Researcher: A lysine on a helix of the target, a DUF1257 domain-containing protein from Anaerolineaceae, points toward this nanobody's CDR3.

The target sequence is: MSHFSRIQTELMEKEYLLLALKDLGIEYQEGELTIQGFAGTTMPVEIRIPLKFSFDIGFRKGNNGYELVADWYGVRGLNRYQFLKKLKQRYAYHVTRAKLEKQGFALVEEEVKETGQIRLLLRRMQ

The starting nanobody is: EVQLQESGGGLVQAGGSLRLSCAASGSSISNALMGWYRQAPGKQREVVAVIFIFDDTAYVDSVKGRFTISRDNAKNTVYLQMNSLKPEDTAVYYCNVGFFNRLGKEEWGKGTLVTVSS

Modeller: Every structure and outcome here is a model's prediction, not an experimental result. Numbering runs sequentially along each chain, without an antibody scheme, making that lysine target K99. All mutations are in the binder, and each variant is compared with the reference, the best design so far.

Researcher: A58 in CDR2 rests against target L120 and L122. What does A58L do to the interaction?

Modeller: It loosens the predicted interaction, and the variant has no reliable pose. Leucine may be too bulky to fit against this target strand.

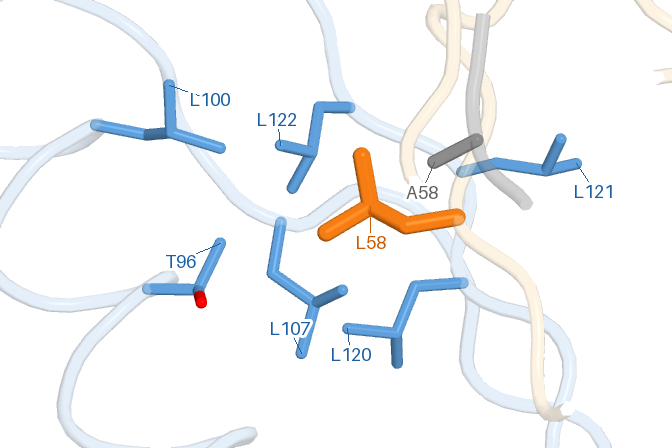
A58L near target L120 and L122, with the old side chain gray, the new one orange and target residues blue. The close-ups each come from a single predicted structure, whose polar contacts are dashed; only those that persist from model to model count as bonds in the text.

Researcher: N96 in CDR3 hydrogen-bonds to target K99. Is N96Q favourable or unfavourable?

Modeller: Neither; it is predicted to be neutral, so the reference stays. Glutamine keeps the bond. Elsewhere, gains and losses may cancel: binder D56 bonds to target I118's backbone, for instance, while binder E106 loses its salt bridge to K99.

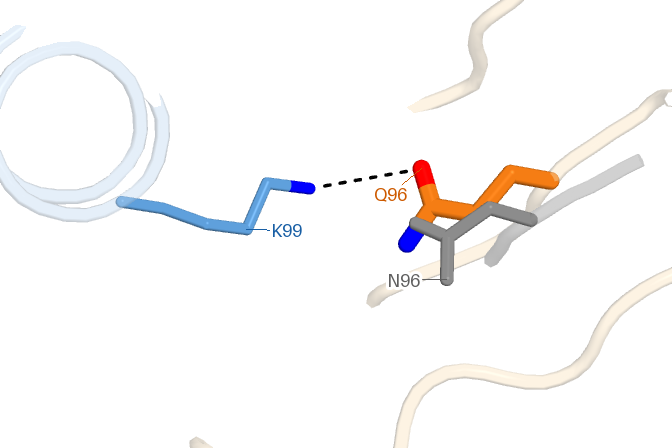
N96Q beside target K99.

Researcher: D56 in CDR2 only grazes target Q89 and L120. Does D56E improve or worsen binding?

Modeller: Predicted binding is about the same, and D56 stays. Glutamate reaches L120, and binder D61 gains a salt bridge to target R123, but neither brings a clear benefit.

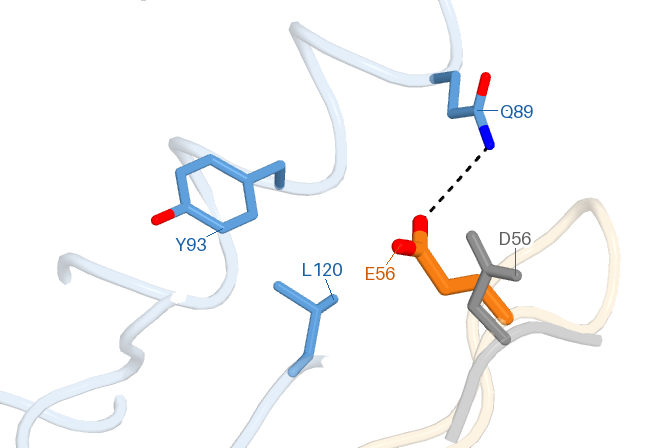
D56E with target Q89, Y93 and L120.

Researcher: Back at A58, against target L120 and L122, what does A58P do to binding?

Modeller: It impairs predicted binding, leaving no dependable pose. Proline probably distorts the strand where neighbouring binder Y59 pairs with the backbone of L122.

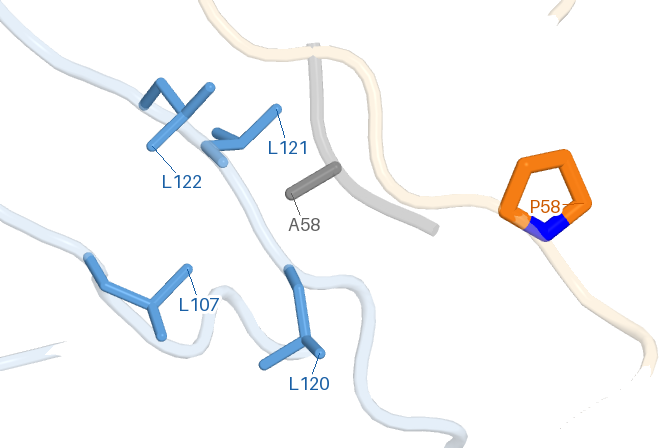
A58P laid onto the reference pose, near target L120, L121 and L122.

Researcher: Take D56N with R102L. D56 skims target Q89 and L120, while R102 in CDR3 brushes target M12 and N64. Which binds more tightly, variant or reference?

Modeller: The variant is predicted to, and becomes the reference. N56 lies against target I118 and hydrogen-bonds to its backbone, while L102 makes no lasting contact. That suggests position 56 matters, but neither mutation appears alone, so the credit cannot be assigned.

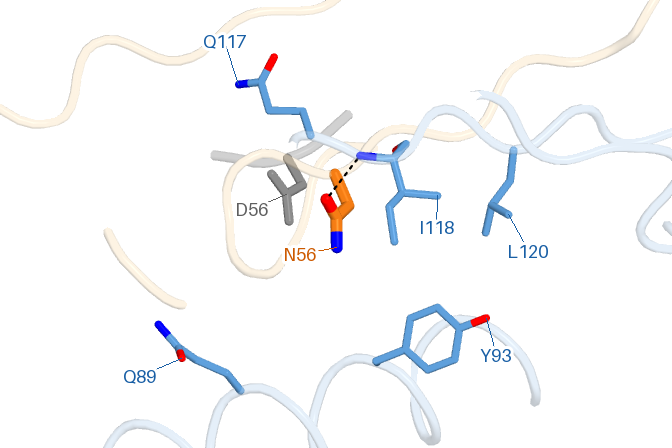
D56N with target Q89, Q117, I118 and L120.

Researcher: N56 now holds that bond to target I118. How does N56G alter recognition?

Modeller: Predicted recognition improves, and G56 is carried forward. Glycine hardly contacts I118, but binder F52 shifts from target Y93 onto I118, and binder D61 settles against target R123. Glycine's small size and backbone freedom may let CDR2 seat better, outweighing the lost bond.

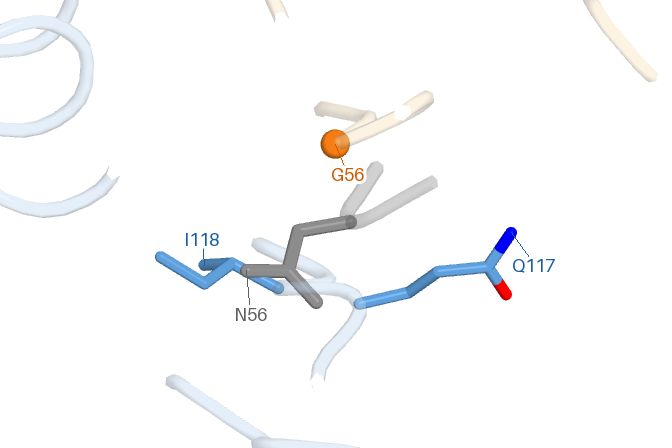
N56G beside target Q117 and I118.

Researcher: L33 in CDR1 leans on target K99, and I53 in CDR2 on target K88. What do L33F and I53T do together?

Modeller: They loosen the modelled interaction and are dropped. F33 meets target V95 instead, and T53 scarcely reaches target K88 and A92, though binder F54 picks up K88. Either the larger ring or the smaller, polar threonine could spoil the fit along the helix.

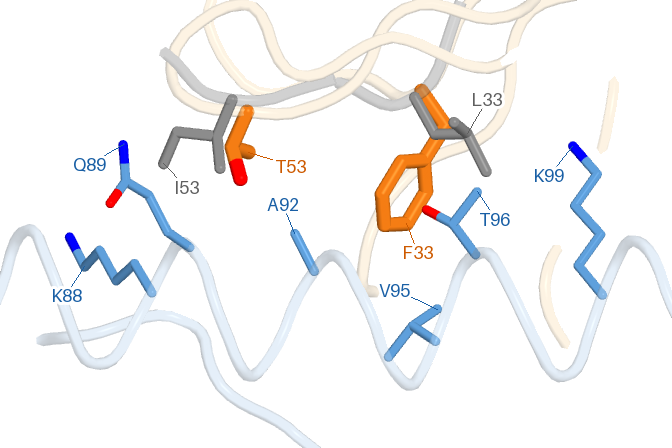
L33F and I53T with target K88, A92, V95 and K99.

Researcher: With L33 still against target K99, is L33D favourable or unfavourable?

Modeller: Strongly unfavourable in the prediction, with no trustworthy pose. An acid near lysine sounds attractive, but this position probably needs nonpolar packing, and stripping water from a charge is costly.

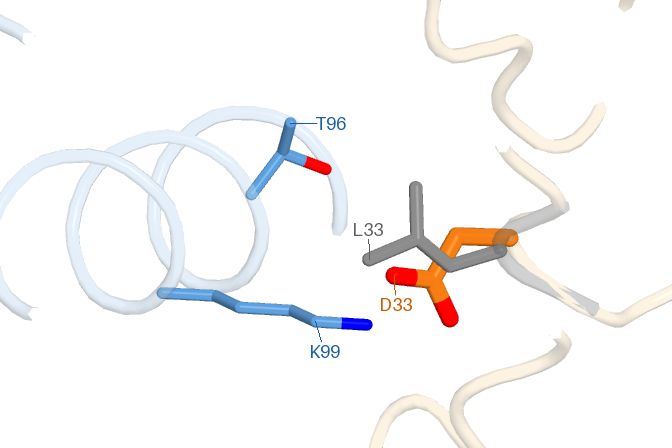
L33D laid onto the reference pose, near target T96 and K99.

Researcher: L33K puts the opposite charge in place of that leucine on target K99. Does it improve or worsen binding?

Modeller: It greatly worsens predicted binding, and the pose is again unresolved. Repulsion from K99 may contribute, but since both charges fail, losing leucine's fit is the likelier common cause.

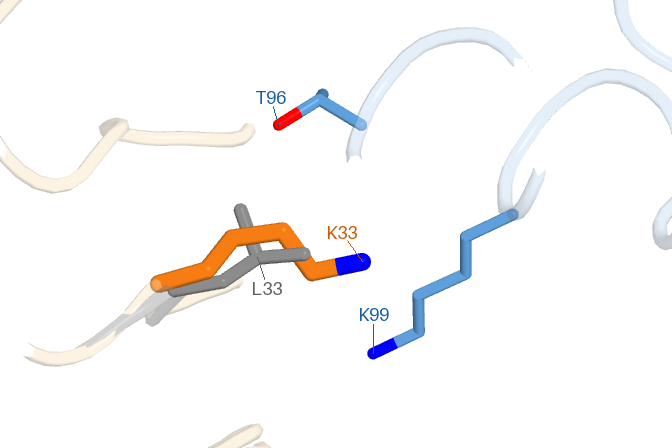
L33K laid onto the reference pose, near target T96 and K99.

Researcher: G98 in CDR3 is just within reach of target K99. What does G98D do to binding?

Modeller: It enhances predicted binding and joins the reference. D98 presses against K99 and forms a salt bridge with it. The carboxylate apparently fills available space beside the positive charge.

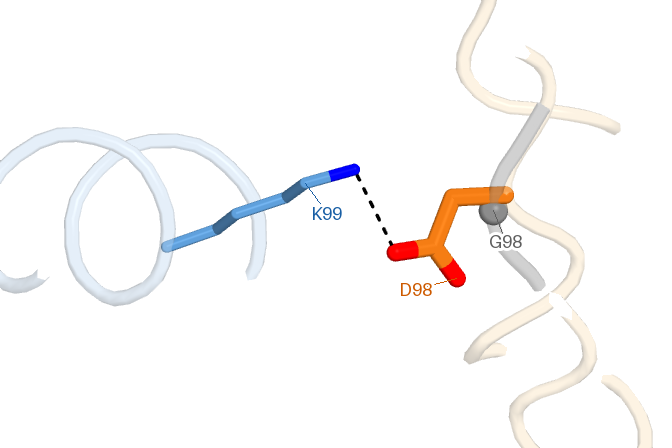
G98D beside target K99.

Researcher: D98N replaces the aspartate bridging to target K99. Does this variant or the reference bind more tightly?

Modeller: The reference, by prediction. N98 still touches K99, and binder N101 gains contact with target E10, but the salt bridge is gone. Asparagine and aspartate are similar in size, so charge is probably what counts.

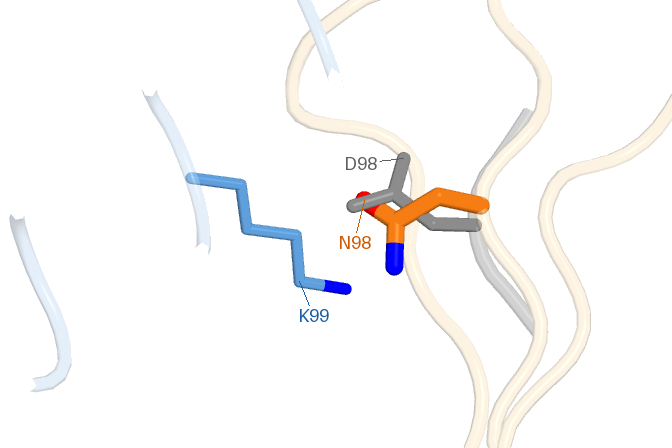
D98N beside target K99.

Researcher: In the current reference, L33 sits against target T96. How does L33I alter recognition?

Modeller: Predicted recognition worsens sharply. I33 contacts target A92 instead. Although binder N101 gains target E10, binder V50 and F52 lose target L100 and I118 respectively. Isoleucine branches closer to the backbone, which may disturb neighbouring packing, so hydrophobicity alone seems insufficient.

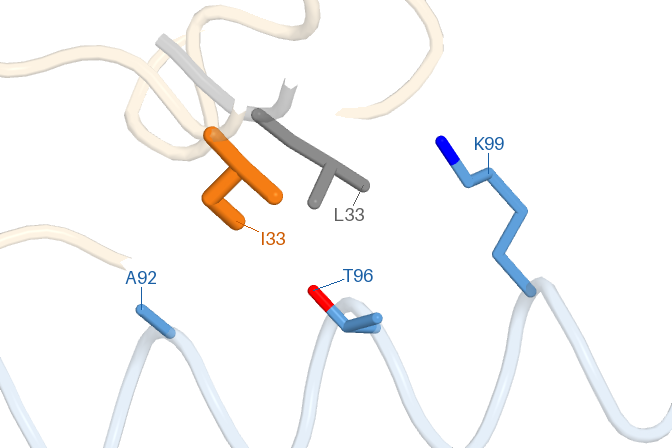
L33I with target A92, T96 and K99.

Researcher: G56 makes only glancing contact with target I118. What does G56E do to the interaction?

Modeller: It loosens the computed interaction greatly. E56 lies on target L120, but binder T57 loses its backbone hydrogen bond to I118, and binder V50 and F52 come off target L100 and I118. Binder K64 also approaches the like-charged target R119. Glutamate is about equal to aspartate in the starting design, so the drop here probably reflects giving up the seating that glycine allows.

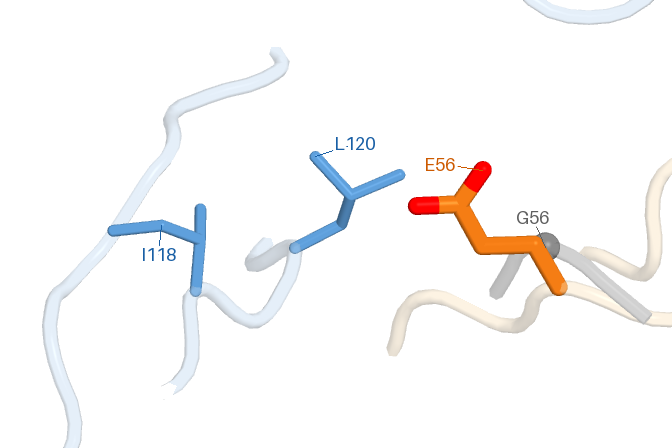
G56E with target I118 and L120.

Researcher: F54 in CDR2 covers target K85 and Q89, and A58 meets target L120 and L122. Is F54K with A58K favourable or unfavourable?

Modeller: The pair is predicted to be highly unfavourable, and no credible pose emerges. Binder K54 might repel target K85, while binder K58 would crowd a long, charged chain against leucines. Their effects cannot be separated.

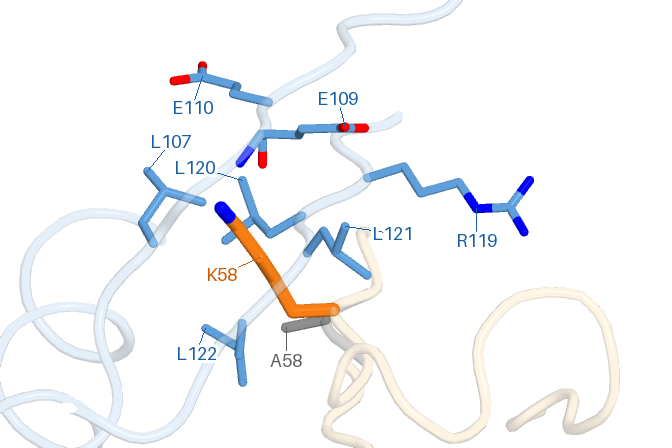
A58K laid onto the reference pose, near target E109, R119, L120 and L122.

Researcher: F52 in CDR2 nestles among target A92, T96 and I118. Does F52M improve or worsen binding?

Modeller: It worsens predicted binding, so F52 stays. Methionine keeps A92 and T96 but loses I118. The broad, rigid ring seems better at spanning the target's helix and strand.

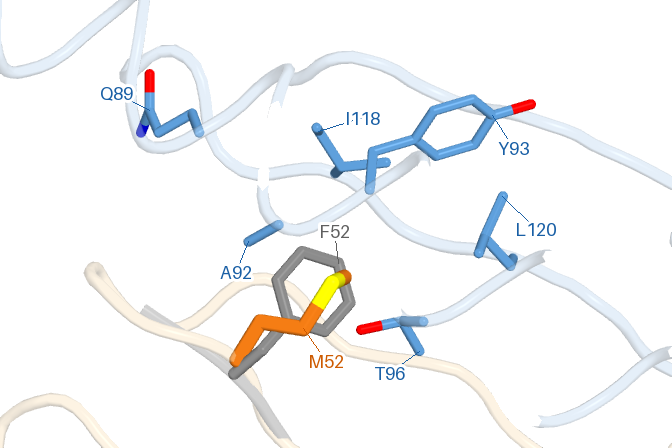
F52M with target A92, T96 and I118.

Researcher: Which design is best overall?

Modeller: The one carrying D56G, G98D and R102L, with position 56 reached by way of asparagine. It is predicted to bind far better than the start, with a confidently modelled interface, though R102L's own contribution is unknown.

Its sequence is: EVQLQESGGGLVQAGGSLRLSCAASGSSISNALMGWYRQAPGKQREVVAVIFIFDGTAYVDSVKGRFTISRDNAKNTVYLQMNSLKPEDTAVYYCNVDFFNLLGKEEWGKGTLVTVSS

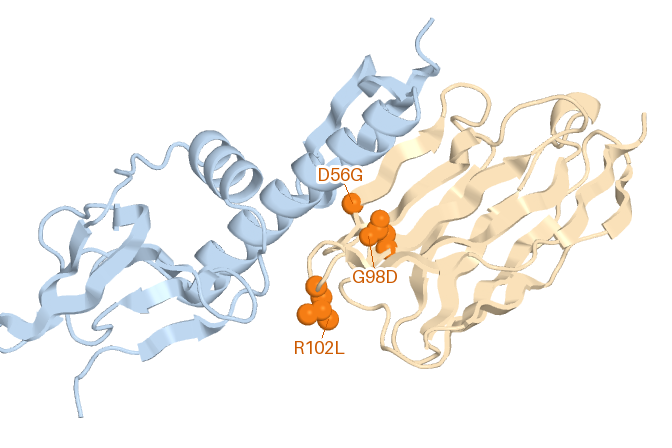
The final complex, with the target pale blue, the binder pale orange and side chains that differ from the start as orange spheres.

Researcher: What does this target want from a binder?

Modeller: The predictions favour backbone pairing with its strand, where binder T57, Y59 and D61 run along target I118, L120 and L122. Small residues suit this stretch: glycine at binder position 56 and alanine at 58.

Against the helix, they favour leucine at binder position 33, phenylalanine at 52 and a negative charge at 98, which joins binder N96 and E106 around target K99. The binder's framework also takes part, with Y37 bonding to target Q103, V47 against target L100 and F105, and E46, D61 and K64 pairing with target R124, R123 and E109, although no variant tests these positions.

The predictions argue against bulk or proline at 58, an acid at 56, methionine at 52, neutralising 98, and either a charge or even isoleucine at 33.